# Tuning a minibinder against an FG-GAP repeat protein

Our target was an FG-GAP repeat domain-containing protein from the Terrabacteria group, possibly just one domain of it.

Target sequence: PYYGTRGTYFADVTGDRRADAIVVNEEGVTVRRSMGDRFTPNETWTTNPYYGTRGTYFADVTGDGRADAIVVNDDRVTVRRSTGTGFAPNETWTTNPYYGTRGTYFADATGDGRADAIVVNDDRVTLRRSHVADRGGRSRQGLG

Starting minibinder: LPINRVEFVFVDPNGRATSRVYDLPPSVPEVTAPLLYKAPYIRVRIERVGNKLRITIFFEDAQ

Here is the predicted structure of the unmutated complex.
């Protein structure tokens, strides 16, 4: 089937500025690349389950122009970076709960090419930068 | 064009909007605003308006 049992998503995982089709199933994630006028045959991008109990998202959190896979679970956020031809090994980006009870959104809100988090809870909304600017120092990961 | 402010717009179920604007200089890692309305459902819109990020939260009685 061409739809995911855990979801179907569209995001540019190849870096060509065209949204690709991303199908998330119980057993793994497959991608069909957009060529502008058609989708390519299915490619397997993970062979193990990769989806979140609180949500699964695709946004460029590294600033490299390719959407990454973001899994939000009850206790943590993990990321699998897009390489343009697959998803890299899983990385833990937080070891604490990080989601909104009313919604969690990832978008490049600050214009720096990296998706930021917008978390909406029952009584408040928070915008968190994925990266705090530091002209003289090393960058920090933005979700911790 | 760098973003240096965030505007949270809260729209009640009748379409009345109230906003709060906060500075967002590069050194500030996060900004929090209270939700100004209460409703069972929300819808969120995110848009860039010049140097300002606008986050609109629509409060809805039905989905």
């Amino acid at each position: 089937p061409y739809y995911g049992t855990r979801g179907t998503y569209f995001a540019d995982v190849t870096g060509d500025r065209r949204a690709d089709a991303i199908v998330v199933n119980e057993e793994g994630v497959t991608v069909r690349r957009s060529m502008g006028d058609r989708f390519t045959p299915n490619e397997t991008w993970t062979t193990n389950p990769y989806y979140g109990t609180r949500g699964t998202y695709f946004a460029d959190v590294t600033g490299d122009g390719r959407a990454d896979a973001i899994v939000v679970n009850d206790d943590r956020v993990t990321v699998r970076r897009s390489t343009g031809t697959g998803f890299a090994p899983n990385e833990t980006w937080t070891t604490n709960p990080y989601y909104g009870t009313r919604g969690t959104y990832f978008a490049d809100a600050t214009g720096d090419g990296r998706a930021d988090a917008i978390v909406v809870n029952d009584d408040r909304v928070t915008l968190r930068r994925s990266h705090v600017a530091d002209r003289g120092g090393r960058s920090r990961q933005g979700l911790g | 064009l760098p973003i240096n402010r965030v505007e949270f717009v809260f729209v009640d179920p009748n379409g009345r909007a109230t906003s709060r604007v906060y500075d967002l200089p590069p050194s500030v890692p996060e900004v929090t605003a209270p939700l100004l309305y209460k409703a069972p459902y929300i819808r969120v819109r995110i848009e860039r308006v010049g140097n300002k990020l606008r986050i609109t939260i629509f409060f809805e009685d039905a989905q």

The site centred on a target strand running from R124 to R128. The binder laid its third strand alongside, with V31 and A33 making backbone hydrogen bonds to target L127 and V125, and E30 forming a salt bridge with target R128. Hydrophobic binder side chains covered target I118, V120, V125 and L127, while binder loops reached R102, T110 and R129.

Nothing here was made or assayed; the structures and binding effects are all predictions. Each round mutated the best binder so far, which we'll call the template. Residues numbered above 100 always belong to the target.

## Round 1: P25W/I57F

We began with P25, whose backbone hydrogen-bonded to target R129, and I57, which rested against V120 and V125. P25W/I57F is worth a look because it impaired predicted binding.

Both new residues kept those contacts, but their neighbours shifted. Binder Y41 engaged R102 and V120, while F10 lost V125, and P40 and I42 lost R102. The larger F57 may have crowded this patch, though we can't separate its effect from that of W25.

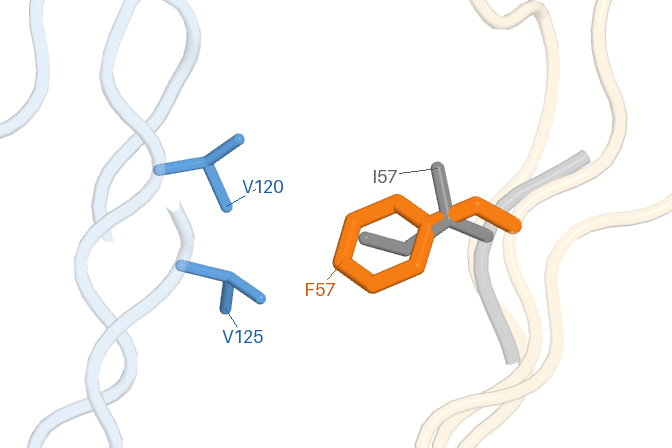
I57F beside target V120 and V125, with the old side chain gray, the new one orange and target residues blue. Dashes in these pictures mark polar contacts in a single prediction; the description keeps to bonds found in a majority of the models.

## Round 2: P29D

Loop residue P29 shared a backbone hydrogen bond with target R129. Against the target, P29D made for an essentially unchanged binder in the prediction.

The aspartate preserved that bond and also touched and hydrogen-bonded to H131. Polar contacts often barely repay the water they displace, which may be why this one bought nothing. The template stayed.

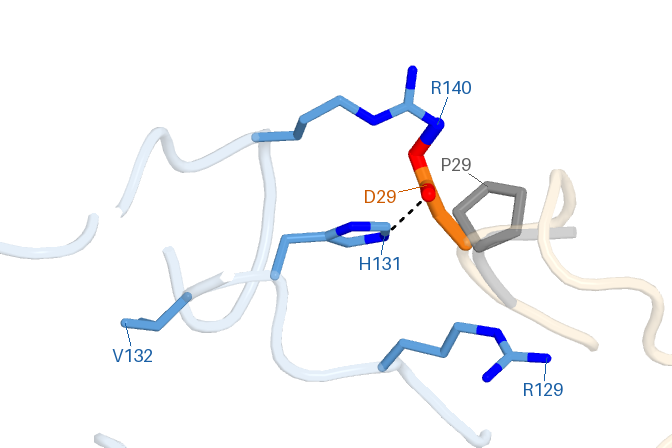
P29D with target R129, H131, V132 and R140.

## Round 3: A33V/L35K

A33 paired with the backbone of target V125. L35 bonded to the backbone of D123 and nestled among V120, D123, R124 and V125. Engineered into the template, A33V/L35K greatly loosened predicted binding.

The complex could no longer be modelled reliably. A charge beside the target's valines is a plausible culprit, but so is extra bulk on the pairing strand.

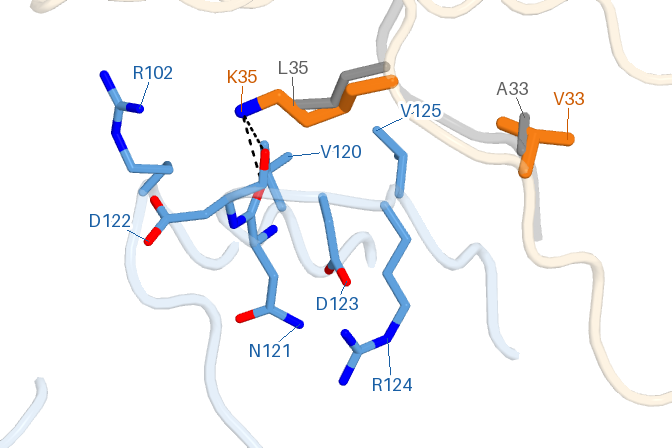
A33V/L35K near target V120, D123, R124 and V125.

## Round 4: L35I

Next we evaluated L35I alone, swapping the leucine against target V120 and V125 for its isomer. This binder was predicted to bind far more weakly than the template.

Again, no trustworthy arrangement emerged. Isoleucine is just as greasy but branches closer to the backbone, so shape probably mattered here.

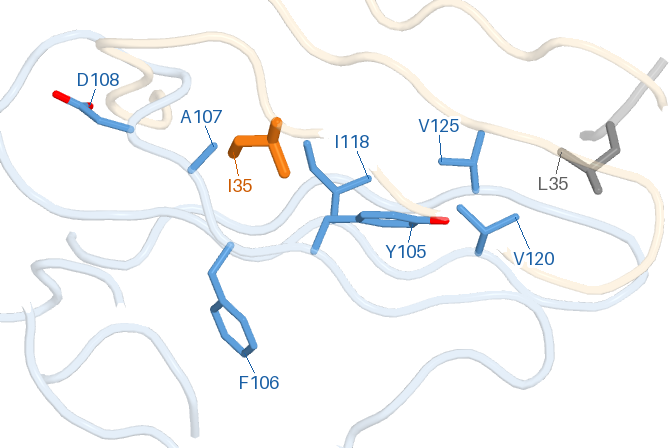
L35I laid onto the template's pose, with target residues including I118, V120 and V125.

## Round 5: L24W/L35E

L24 lay against target L127 and R129, hydrogen-bonding to the latter through its backbone, while L35 sat by V120 and D123. The status of L24W/L35E was predicted affinity far below the template's.

The binder's placement was too uncertain to read contacts. Glutamate may have been unwelcome among valines and next to acidic D123, or tryptophan may have been too large.

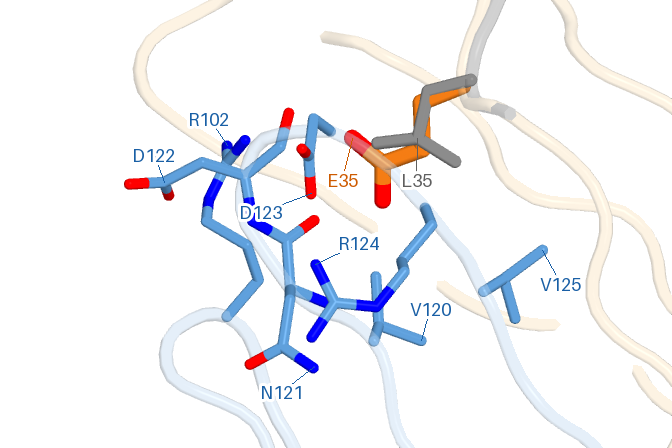
L35E near target V120, D122, D123 and V125.

## Round 6: P29V/I42D

P29 held its backbone bond to target R129, and I42 leaned on R102 and V120. P29V/I42D deserves a look because it weakened modelled binding.

V29 kept the bond, but D42 made no lasting contact, even with a positive arginine nearby. Losing the hydrophobic cover on V120 is the likelier cause, although the pair wasn't separated.

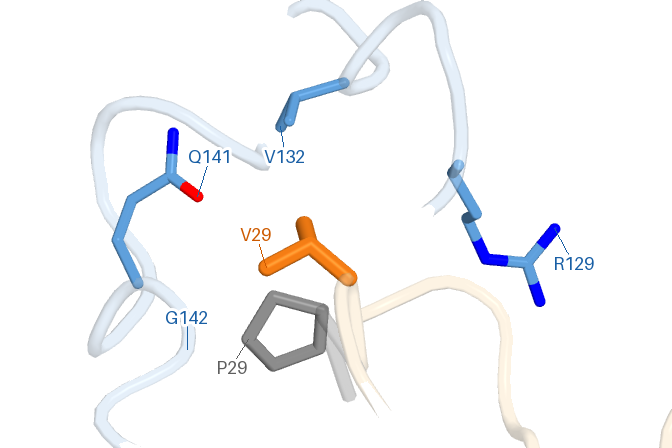
P29V with target R129, V132, Q141 and G142.

## Round 7: S27L/I55A

S27 only grazed target V132, and I55 sat against I118. Against the target, S27L/I55A was predicted to make a worse binder.

L27 found no stable partner, and A55 scarcely reached I118. Binder I46 gained A107, but L24 lost L127 and I57 lost its contact with V120. Shrinking residue 55 probably left a gap in the hydrophobic layer, though L27 may have contributed.

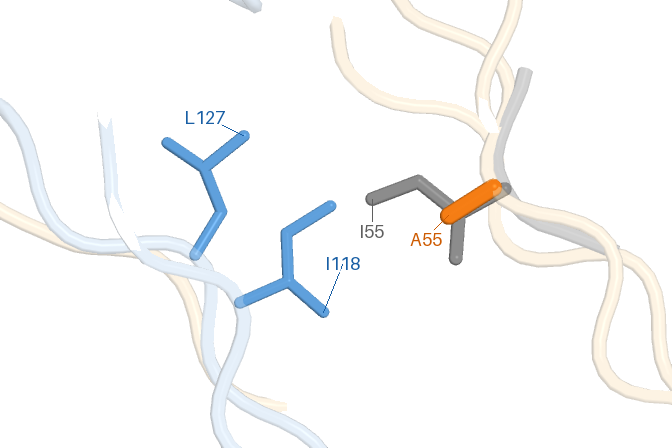
I55A with target I118 and L127.

## Round 8: R48G

R48, on the binder's fourth strand, brushed target T110 and G111. Engineered into the template, R48G left predicted binding about the same.

Glycine had no persistent contact, suggesting that the arginine had contributed little. Our template was still the starting design.

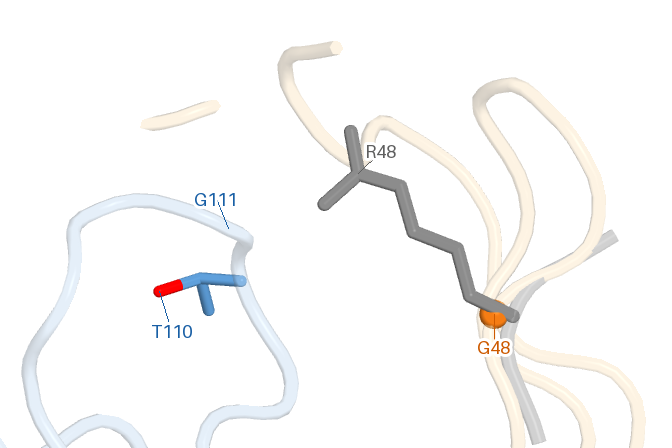
R48G beside target T110 and G111.

## Round 9: L53Y

We then evaluated L53Y, on the fifth strand, where leucine touched target A109 and L127. This binder was predicted to bind more strongly than the template.

Tyrosine gave up L127 but lay along D108, A109 and T110 and hydrogen-bonded to the backbone of D108. Binder I46 also picked up A107. Tyrosine seems suited to this spot where hydrophobic patch meets loop, offering a ring for packing and a hydroxyl for exposed backbone. We carried L53Y forward.

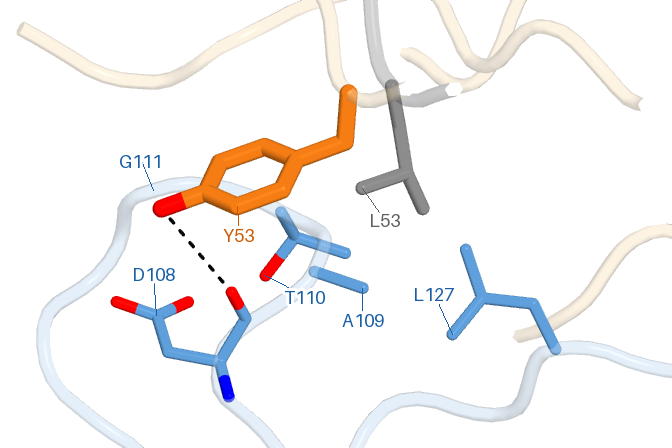
L53Y with target D108, A109, T110, G111 and L127.

## Round 10: P29D

P29D returned, now alongside Y53, again replacing the proline that bonded to target R129. Its status this time was a large drop in predicted affinity from the template.

D29 kept the backbone bond and hydrogen-bonded to H131, while Y53 lost touch with T110. Those small changes don't explain so large a fall. Notice that a mutation neutral in one background was costly in another.

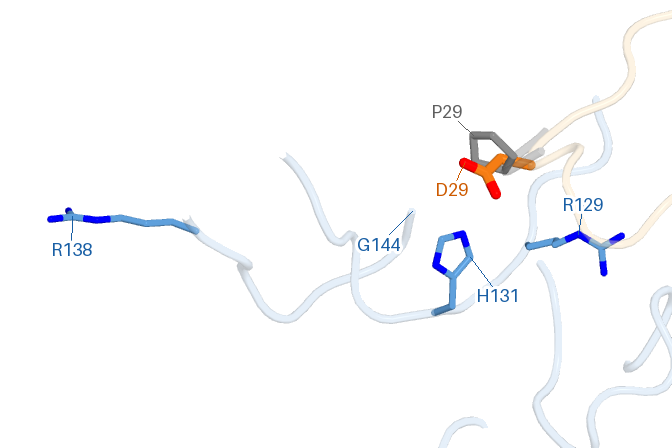
P29D with target R129, H131, R138 and G144.

## Round 11: L35M/Y41R

L35 still occupied its niche by target V120 and V125, and Y41 made only glancing contact with R102. L35M/Y41R is worth examining because it reduced computed binding.

Methionine kept leucine's contacts and added D122, while R41 remained marginal. Binder P40 lost its backbone bond to R102, and Y53 lost T110. Putting one arginine near another may have hurt, but either mutation could be responsible.

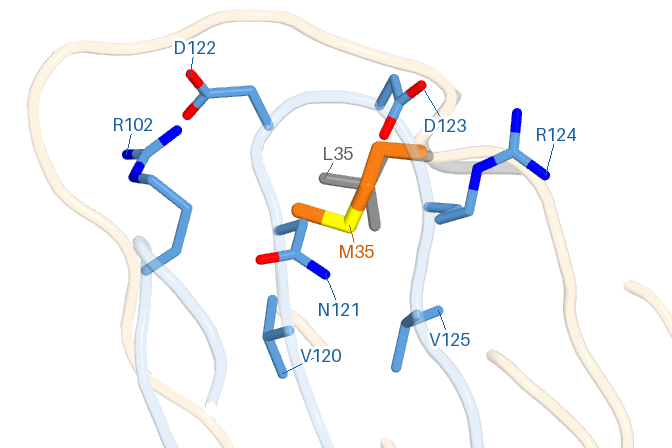
L35M with target R102, V120 and D122 through V125.

## Round 12: L35M

Here the leucine touching target V120, D123, R124 and V125 was the only residue changed. Against the target, L35M made for a worse binder in the model.

M35 again reached D122 and binder L24 gained contact with R129, but Y53 slipped off T110. So methionine was costly by itself, despite touching more of the target. Its flexible chain may fit less snugly than leucine's.

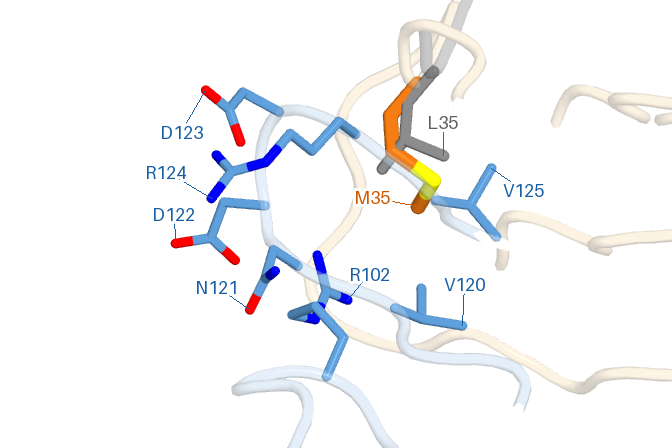
L35M among target V120, N121, D122, D123, R124 and V125.

## Round 13: L35I/I42E

L35 and I42 both touched target V120, with I42 also against R102. Engineered into the template, L35I/I42E loosened predicted binding.

Unlike in round 4, the isoleucine variant had a readable pose. E42 formed a salt bridge with R102, but neither new residue reached V120. Binder P40 also lost R102, and I46 lost A107. The salt bridge apparently couldn't compensate for the lost packing.

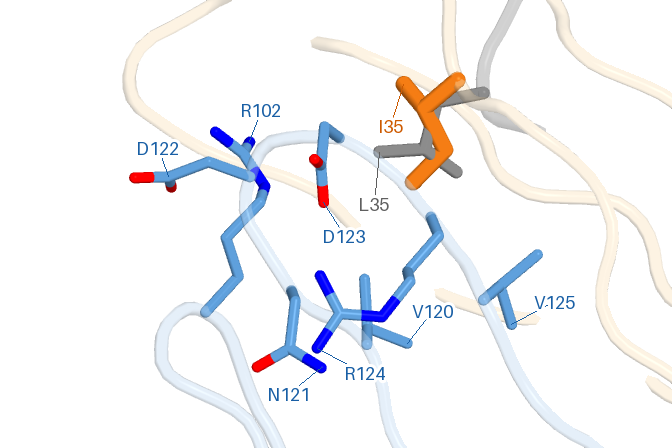
L35I with target R102, V120, D123, R124 and V125.

## Round 14: P34L/I55T

We evaluated P34L/I55T, where P34 skimmed target D123 and R124, and I55 now contacted both I118 and L127. This binder was expected to bind much more weakly than the template.

No dependable pose was found. A smaller, polar residue at 55 may suit the hydrophobic patch poorly, in keeping with round 7, but removing proline could also have unsettled the end of the pairing strand.

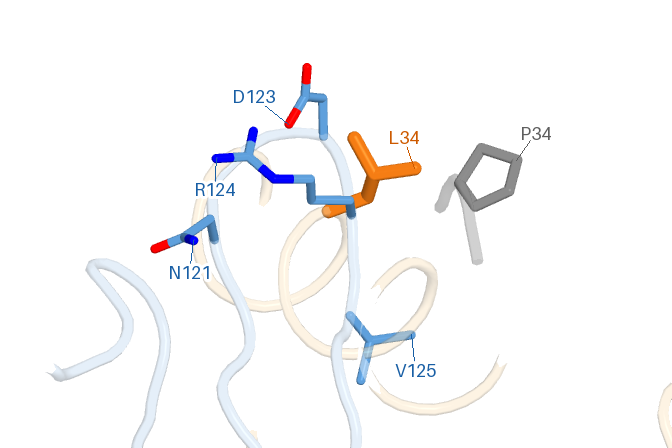
P34L laid onto the template's pose, with target N121, D123, R124 and V125.

## Round 15: P2S/L35M

P2 lightly touched target T110 and G111, and L35 sat against V120 and its neighbours. The status of P2S/L35M was diminished predicted affinity relative to the template.

S2 held no contact, and M35 once more extended to D122. Binder I42 lost V120, and Y53 lost T110. Given round 12, methionine could account for the decline without any help from serine.

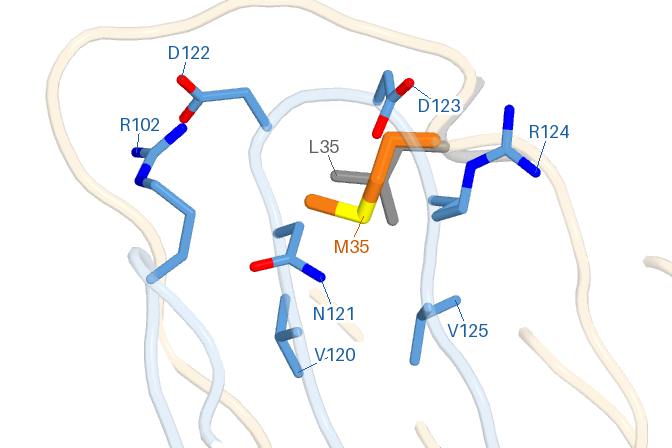
L35M near target R102, V120, D122, D123 and V125.

## Round 16: I3L/F59A

In this template, I3 lay against target T110 and G111 and shared a backbone hydrogen bond with T110. F59 had no regular contact with the target. I3L/F59A is worth a look because it improved predicted binding.

L3 kept only the packing against T110, A59 stayed clear of the target, and binder L35 lost V125. The contacts don't explain the gain, and neither mutation can take the credit alone. Both were carried forward.

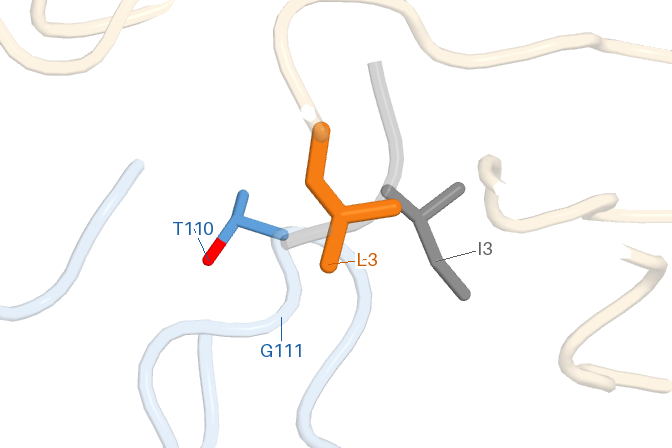
I3L beside target T110 and G111.

## The resulting design: I3L/L53Y/F59A

The best design carried I3L/L53Y/F59A. Its interface was modelled with confidence, and its predicted binding was far better than the starting design's.

Final sequence: LPLNRVEFVFVDPNGRATSRVYDLPPSVPEVTAPLLYKAPYIRVRIERVGNKYRITIFAEDAQ

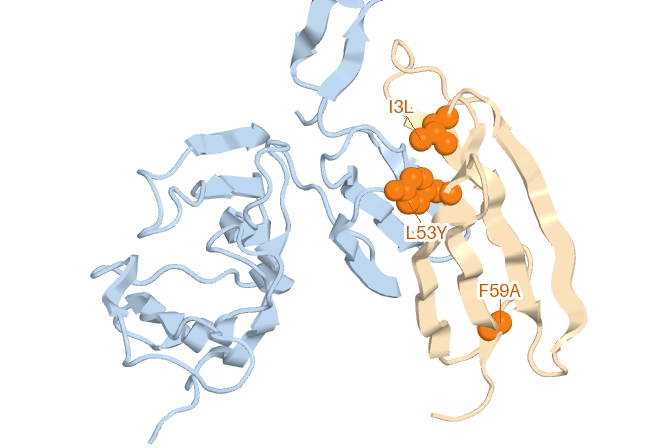
The whole final complex, with the target pale blue, the binder pale orange and the side chains that differ from the start as orange spheres.

## What this target wants

The predictions favor a binder that pairs with the target's strand and covers the hydrophobic surface beside it. Binder V31 and A33 supplied the pairing, supported by T32's hydrogen bond to T126, E30's salt bridge to R128 and loop backbone bonds to R129. Binder V6, F8, F10, L24, V44 and I46 added cover. Most of these were never mutated, so their roles rest on the modelled structure.

The clearest preferences came from single mutations: tyrosine at binder position 53, reaching the target's D108 to T110 stretch, and leucine at 35, against V120, where even isoleucine and methionine fell short. Paired mutations suggested keeping isoleucine at 42, 55 and 57, over target V120, I118 and V125 respectively, and favored L3 together with A59. Position 48 tolerated glycine in the starting design.

The predictions argue against charges at 35 or 42, small or polar residues at 55, and aspartate at 29 once Y53 is present. Added contacts and even a new salt bridge were no guarantee of better predicted binding, particularly when existing packing was lost along the way.